The target is component 2 of the N-acetylgalactosamine-specific PTS system EIIA from Gammaproteobacteria, possibly a single domain of the protein. Its site combines helical surface, a strand and the neighboring loops.

Target sequence: MLSIILTGHGGFASGMEKAMKQILGEQSQFIAIDFPETSSTALLTSQLEEAIAQLDCEDGIVFLTDLLGGTPFRVASTLAMQKPGCEVITGTNLQLATGDGAGARRVKR

Starting binder, an antibody Fv: VH: EVQLVESGGGLVQPGGSLRLSCAASGFDLDYLIMNWVRQAPGKGLEWVGQIRKLSTTITTHYAESVKGRFTISRDDSKNSLYLQMNSLKTEDTAVYYCARFKPLGPGPHKWGQGTTVTVSS VL: DIVMTQTPLSLSVTPGQPASISCKSSQSVPQSFGRTLLNWVLQKPGQSPQRLIYEVSNRASGVPDRFSGSGSGTDFTLKISRVEAEDVGVYYCMQQHKPYTFGQGTKLEIK

Backbone model:
Amino acid sequence: MLSIILTGHGGFASGMEKAMKQILGEQSQFIAIDFPETSSTALLTSQLEEAIAQLDCEDGIVFLTDLLGGTPFRVASTLAMQKPGCEVITGTNLQLATGDGAGARRVKR
Amino acid sequence: EVQLVESGGGLVQPGGSLRLSCAASGFDLDYLIMNWVRQAPGKGLEWVGQIRKLSTTITTHYAESVKGRFTISRDDSKNSLYLQMNSLKTEDTAVYYCARFKPLGPGPHKWGQGTTVTVSS
Amino acid sequence: DIVMTQTPLSLSVTPGQPASISCKSSQSVPQSFGRTLLNWVLQKPGQSPQRLIYEVSNRASGVPDRFSGSGSGTDFTLKISRVEAEDVGVYYCMQQHKPYTFGQGTKLEIK
Repeated sequence: MLSIILTGHGGFASGMEKAMKQILGEQSQFIAIDFPETSSTALLTSQLEEAIAQLDCEDGIVFLTDLLGGTPFRVASTLAMQKPGCEVITGTNLQLATGDGAGARRVKR
Repeated sequence: EVQLVESGGGLVQPGGSLRLSCAASGFDLDYLIMNWVRQAPGKGLEWVGQIRKLSTTITTHYAESVKGRFTISRDDSKNSLYLQMNSLKTEDTAVYYCARFKPLGPGPHKWGQGTTVTVSS
Repeated sequence: DIVMTQTPLSLSVTPGQPASISCKSSQSVPQSFGRTLLNWVLQKPGQSPQRLIYEVSNRASGVPDRFSGSGSGTDFTLKISRVEAEDVGVYYCMQQHKPYTFGQGTKLEIK
């Protein structure tokens, strides 16, 4: 079962997660982690590492990020390089996120 | 065909030492959290400890009842984890399981068949 | 350590009848990413334990819908709407905040 970590600037991840829950219902293999102004690269890295540890890495992880080259993208890319079966996708919108959610519409990547 | 196979159990005297092994097949240990759990005869389940890899750092955590006496380690080249048990007590008598507990999400827990440790004079 | 207390410790049920098992924690079960890591596991006779319920109320893959979990904070419940012969075994609640702790177990028997 594929796992998804959504991360982005400000409230991007949590806002997208709320919308996804309204459309698709609860998503057990999905974690949203915001990168607000009060965060840091170190804190975000720690949060993403903990999410990886709490999810099932065996089937792979897709990181959904808001903006190419931004801190969420860079941190996710660094972590994805350390784990086989991980991908980073950027420019995430609701259509892309709901395509990956719950596993109902997405084949394994 | 995910499997966990424990071995190394046996009879040991109080104060003795024993090393248990857990061989994983069908998946790589990698960044997974792996656990040891024991079950004394006729009793319930008791978590012993866990080992995980975070980035390049290996970390372990232990139940208070075994802290300082038991050590969990792993060997990625053999896809195996180990439980070194020192200063054994009669209350350490149990079946010892290695287990993969996925903290989040619907995945099943994976348990080995267990290996029996008896601490008796 | 979070102490998990199950009641009853033994349960004898006529087939087709409901069963209910309570699990109470000594303090609120901590959350991870907004989720409560409270599981129910079943150990059938002669077998290793298997997961029934994850995150309080979600059934693991292949678990029949007659099993349901509920609760929050310190009070959690596993219900079996219609007990079948295959449900015999010992049920444990388990919390996954370090150190992980299990309830004492509830032995379910038929009749």

Numbering runs sequentially along each chain, without an antibody scheme. On the target, the site includes loop residues Q27 to Q29, strand residues F30, I31 and I33, a helical stretch from E49 to Q54, and a loop bearing acidic D56 and E58. All structures and binding effects here are computed, and none has been tested experimentally.

Do heavy-chain Y31Q and L104T hurt the starting design's binding?

Result: Yes, they are predicted to hurt it. Heavy-chain L104 rests against target I31 and Q54 and shares a backbone hydrogen bond with Q54, while heavy-chain Y31 only grazes target Q82 and K83. The variant cannot be placed reliably on the target. Smaller, more polar threonine may cover I31 poorly, but either swap could be responsible. The start remains the running best.

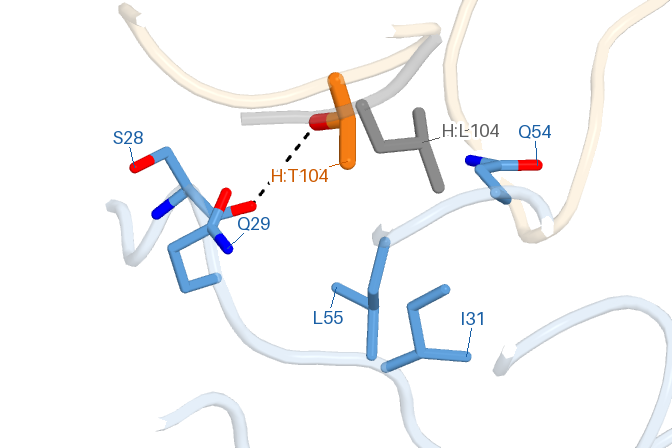
Heavy-chain L104T near target I31, Q54 and L55, with the old side chain gray, the new one orange and target residues blue. Throughout, dashed lines are the polar contacts of just the one model drawn; a bond that most other predictions lack is treated as absent in the text.

Does light-chain F33D weaken or strengthen binding to the target?

Result: It greatly weakens predicted binding and is dropped. The phenylalanine bridges strand and helix, touching target I31, I33, E50, A51 and Q54. No dependable pose emerges with aspartate, which probably removes hydrophobic packing while bringing negative charge close to target E50.

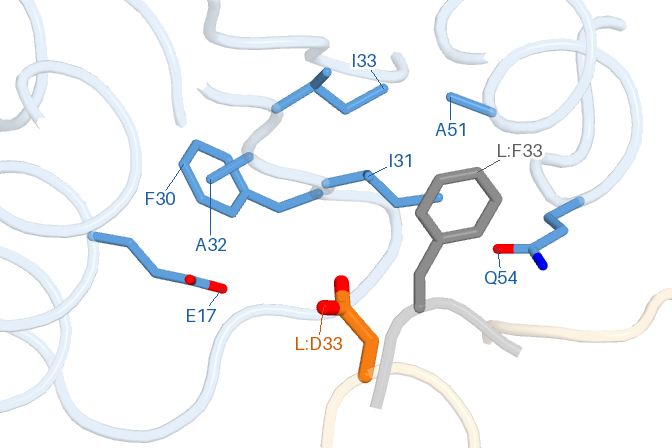
Light-chain F33D among target I31, I33, A51 and Q54.

What happens to binding when the binder carries heavy-chain L32Y and R100L?

Result: Binding is expected to deteriorate sharply, so neither swap is kept. Heavy-chain R100 forms salt bridges with target D56 and E58, whereas heavy-chain L32 has no consistent contact. Leucine cannot pair with those acids, making R100L the likelier cause, though the swaps are not separated and the new binding geometry is uncertain.

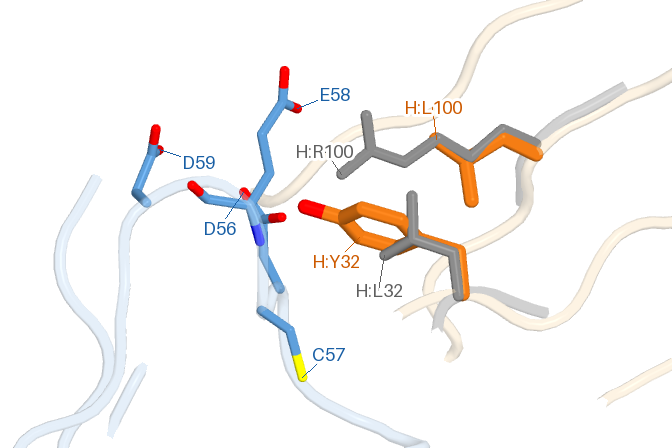
Heavy-chain R100L and L32Y, overlaid on the earlier design's pose, near target D56 and E58.

Would light-chain R35H and E55T hurt how this binder sticks to the target?

Result: Yes, they are predicted to hurt, and the start stays ahead. Light-chain R35 hydrogen-bonds to the backbone of target Q27, S28 and F30, while light-chain E55 just brushes S28. This design has no trustworthy pose. Histidine may lack the reach and hydrogen-bond donors to hold that loop, although E55T could also contribute.

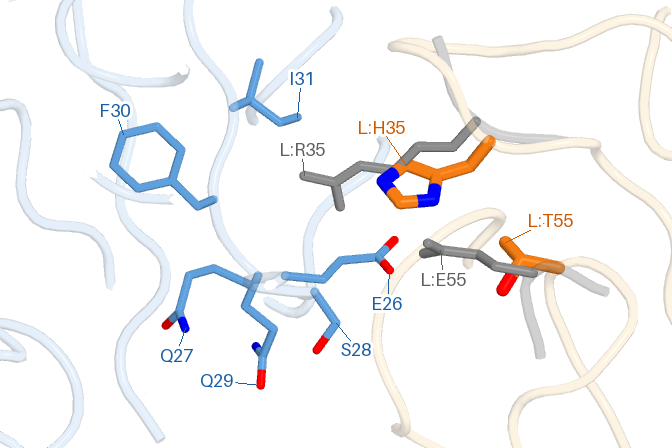
Light-chain R35H and E55T beside target Q27, S28 and F30.

Would heavy-chain L32Q with L54F be considered an affinity-maturing change?

Result: Yes, predicted affinity rises, and this design becomes the running best. Heavy-chain L54 touches target E49, but F54 extends across E49, E50 and A53, suggesting that a broad ring covers this helix better. Heavy-chain position 32 lacks a steady contact before and after, yet might act indirectly. Elsewhere, heavy-chain Y31 now meets target E49, and heavy-chain L104 and G107 gain backbone hydrogen bonds to target D56. The credit belongs to the pair.

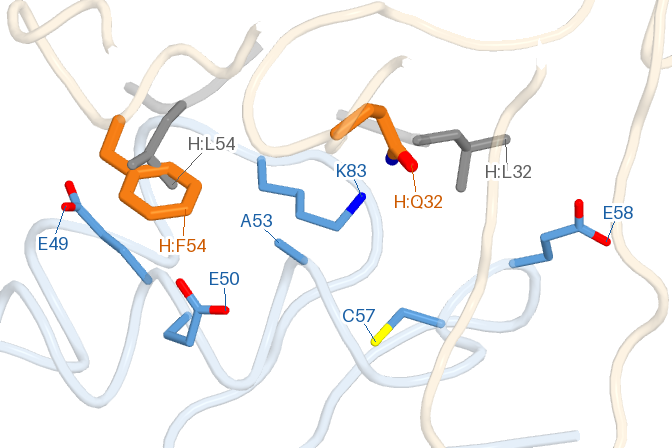
Heavy-chain L54F and L32Q with target E49, E50, A53 and E58.

Do heavy-chain P103T and light-chain S32V improve binding, or are they a liability?

Result: They are a predicted liability and are set aside. Heavy-chain T103 keeps proline's packing against target Q54 and adds hydrogen bonds to it. Light-chain V32, however, has no hydroxyl and loses serine's hydrogen bond to that same glutamine. The backbone bonds from heavy-chain L104 and G107 to target D56 also vanish, and the losses apparently outweigh the gains.

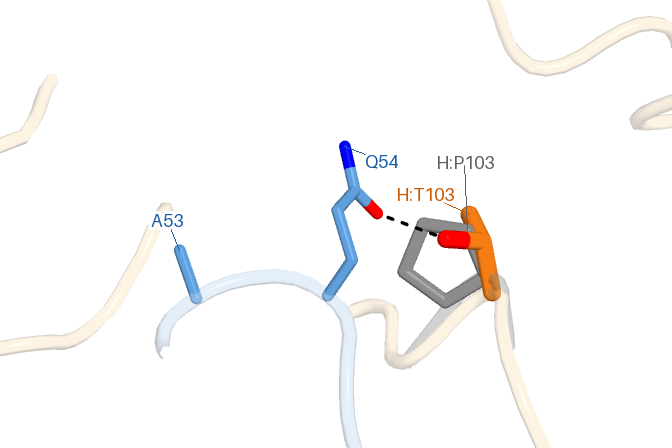
Heavy-chain P103T next to target A53 and Q54.

Does heavy-chain P103T alone hurt binding?

Result: No, modeled binding is essentially unchanged, and the running best keeps proline. Threonine still lies against target Q54 and gains a backbone hydrogen bond with it. Heavy-chain L104 loses touch with target L55, and the backbone bonds to target D56 again disappear. The comparison points to light-chain S32V as the costly part of the previous design.

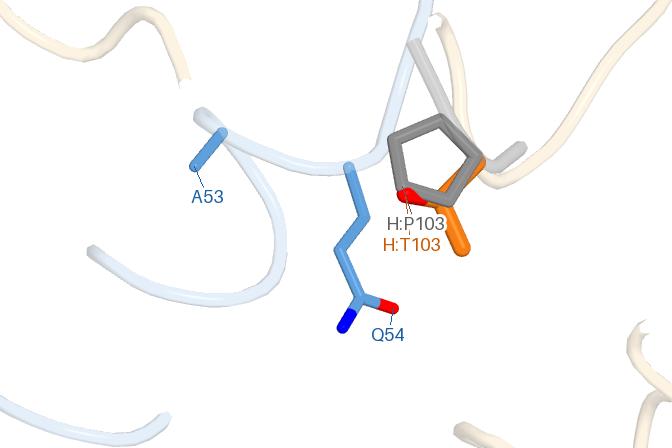
Heavy-chain P103T with target A53 and Q54.

Does heavy-chain L104I weaken or strengthen binding to the target?

Result: It strengthens predicted binding and joins the running best. Both side chains contact target I31, Q54 and L55, and both residues make backbone hydrogen bonds with Q54 and D56. Meanwhile, heavy-chain Y31 and F54 lose their packing against target E49 and E50, respectively. These contacts do not explain the improvement.

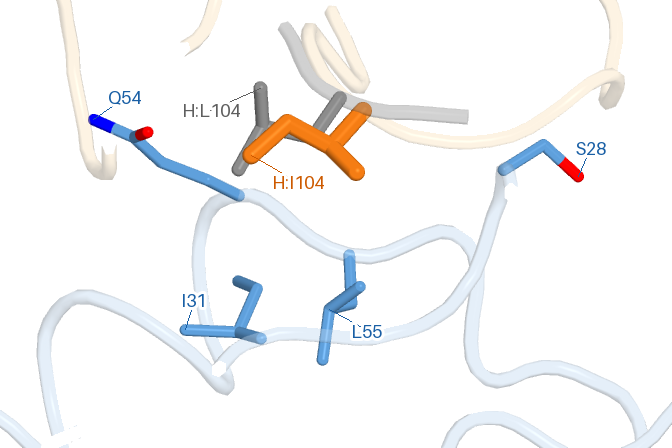
Heavy-chain L104I near target I31, Q54 and L55.

What happens to binding when the binder carries heavy-chain G105W and light-chain F33W?

Result: Computed binding deteriorates severely, and both swaps are discarded. Heavy-chain G105 skims target S28 and Q29, and light-chain F33 sits against the strand and helix around target I31 and A51. With the tryptophans, no convincing complex is predicted. Either bulky ring could crowd the interface, and replacing glycine may also restrict the CDR-H3 loop.

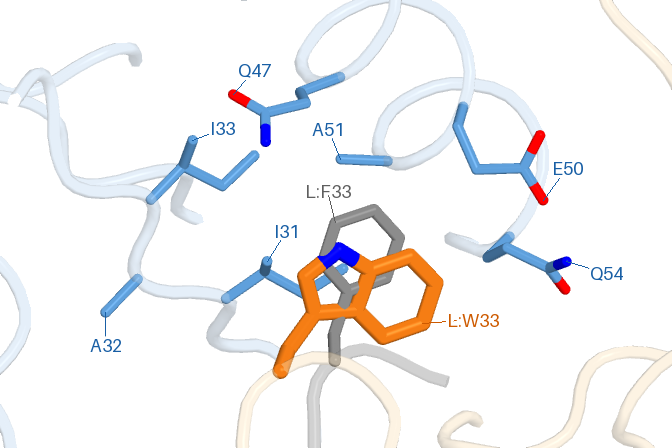
Light-chain F33W among target I31, I33, E50, A51 and Q54.

Would heavy-chain G105N and light-chain S32R hurt how this binder sticks to the target?

Result: Yes, they are predicted to hurt badly, leaving the running best unchanged. Light-chain S32 hydrogen-bonds to target Q54, and a long arginine may not fit in its place. Asparagine also adds bulk where heavy-chain G105 lightly meets target S28 and Q29. The variant's placement is too uncertain to confirm either explanation.

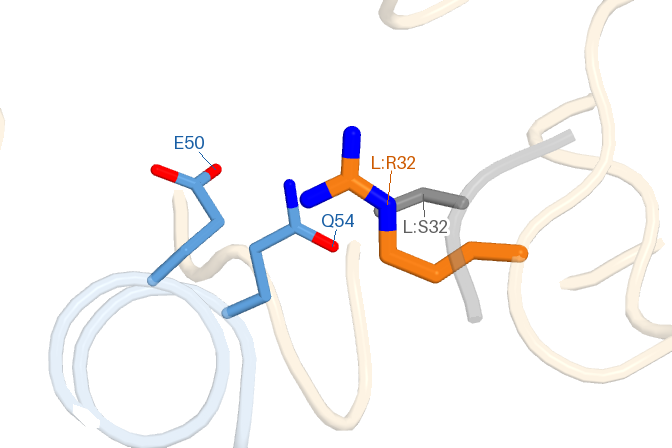
Light-chain S32R, overlaid on the earlier design's pose, near target E50 and Q54.

Would heavy-chain G105N with P106A count as an affinity-maturing change?

Result: No, it erodes predicted affinity substantially and is not kept. Heavy-chain N105 presses against target S28 and hydrogen-bonds to its backbone, where glycine made only glancing contact. Heavy-chain A106 touches target D56 in place of proline's contact with Q29, and light-chain R35 gains packing against target S28. The contacts alone do not account for the drop. Glycine and proline have unusual backbone preferences, so replacing them may disfavor the loop shape needed here.

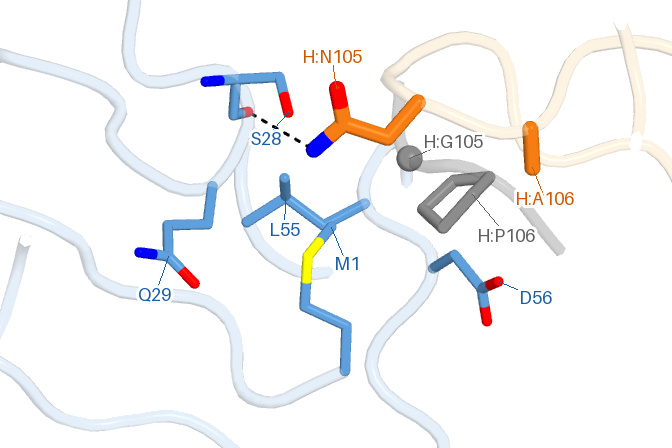
Heavy-chain G105N and P106A with target S28, Q29 and D56.

Does heavy-chain R100Y improve binding, or is it a liability?

Result: It is a liability in the prediction, so arginine stays. In the running best, R100 forms a salt bridge with target E58, which tyrosine scarcely reaches. Heavy-chain I104 and P106 also lose packing against target L55 and Q29, respectively. This single swap supports the idea, also consistent with R100L, that the acidic loop prefers a positive partner.

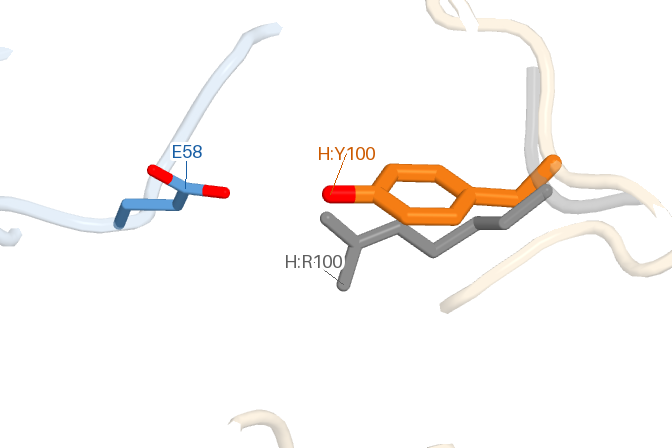
Heavy-chain R100Y beside target E58.

Do heavy-chain I104L and light-chain P99T hurt binding?

Result: No, they are predicted to help, and this design becomes the running best. The restored leucine still contacts target I31, Q54 and L55, keeping the backbone bond to Q54 but losing the one to D56. Heavy-chain Y31 and F54 regain packing against target E49 and E50, while heavy-chain K102 loses a hydrogen bond to the backbone of target A53.

Only light-chain P99T separates this design from the earlier running best with heavy-chain L32Q and L54F, so it appears to supply the gain. Neither proline nor threonine there contacts the target consistently, suggesting an indirect effect, perhaps through the shape of CDR-L3.

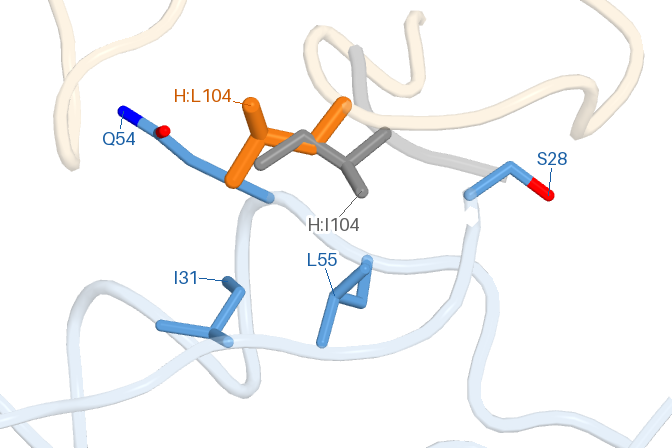
Heavy-chain I104L near target I31, Q54 and L55.

Does heavy-chain F54Y weaken or strengthen binding to the target?

Result: Neither; predicted binding holds about steady, and phenylalanine is retained. Tyrosine covers the same target residues, E49, E50 and A53, and adds a hydrogen bond to E50. That bond may merely repay the cost of taking the polar groups out of water.

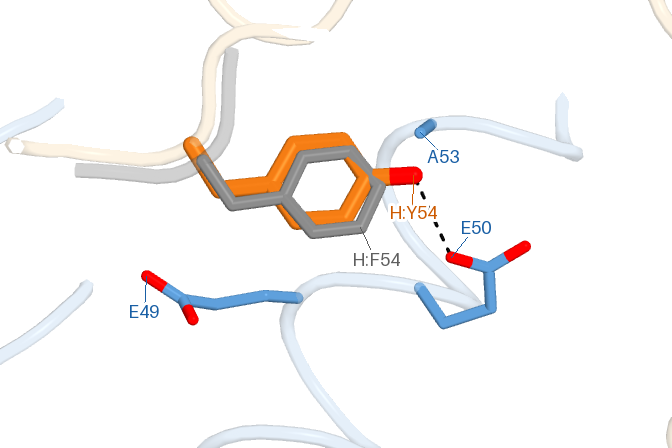
Heavy-chain F54Y against target E49, E50 and A53.

The best design overall carries heavy-chain L32Q and L54F with light-chain P99T, and it is predicted to bind far better than the start.

Final sequence: VH: EVQLVESGGGLVQPGGSLRLSCAASGFDLDYQIMNWVRQAPGKGLEWVGQIRKFSTTITTHYAESVKGRFTISRDDSKNSLYLQMNSLKTEDTAVYYCARFKPLGPGPHKWGQGTTVTVSS VL: DIVMTQTPLSLSVTPGQPASISCKSSQSVPQSFGRTLLNWVLQKPGQSPQRLIYEVSNRASGVPDRFSGSGSGTDFTLKISRVEAEDVGVYYCMQQHKTYTFGQGTKLEIK

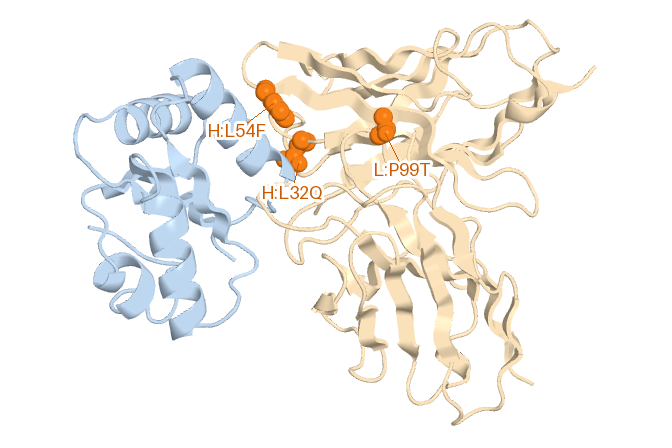
The whole final complex, with the target pale blue, the binder pale orange and side chains that differ from the start as orange spheres.

For this target, the predictions favor phenylalanine at light-chain 33, covering target I31, I33 and A51, and phenylalanine or tyrosine at heavy-chain 54, along target E49, E50 and A53. Leucine or isoleucine at heavy-chain 104 suits target I31, Q54 and L55. Around this packing, they favor arginine at heavy-chain 100 for target E58, a small hydrogen-bonding serine at light-chain 32 for target Q54, and probably arginine at light-chain 35 for the target backbone around S28. Heavy-chain Y31 and R52 engage target E49 and E50 in the final model, though their individual contributions are untested.

The predictions disfavor an acid at light-chain 33 and loss of the positive charge at heavy-chain 100. On the less certain evidence of paired swaps, they also argue against tryptophan at light-chain 33, threonine at heavy-chain 104, and replacing heavy-chain G105 and P106, even when the replacements make new contacts.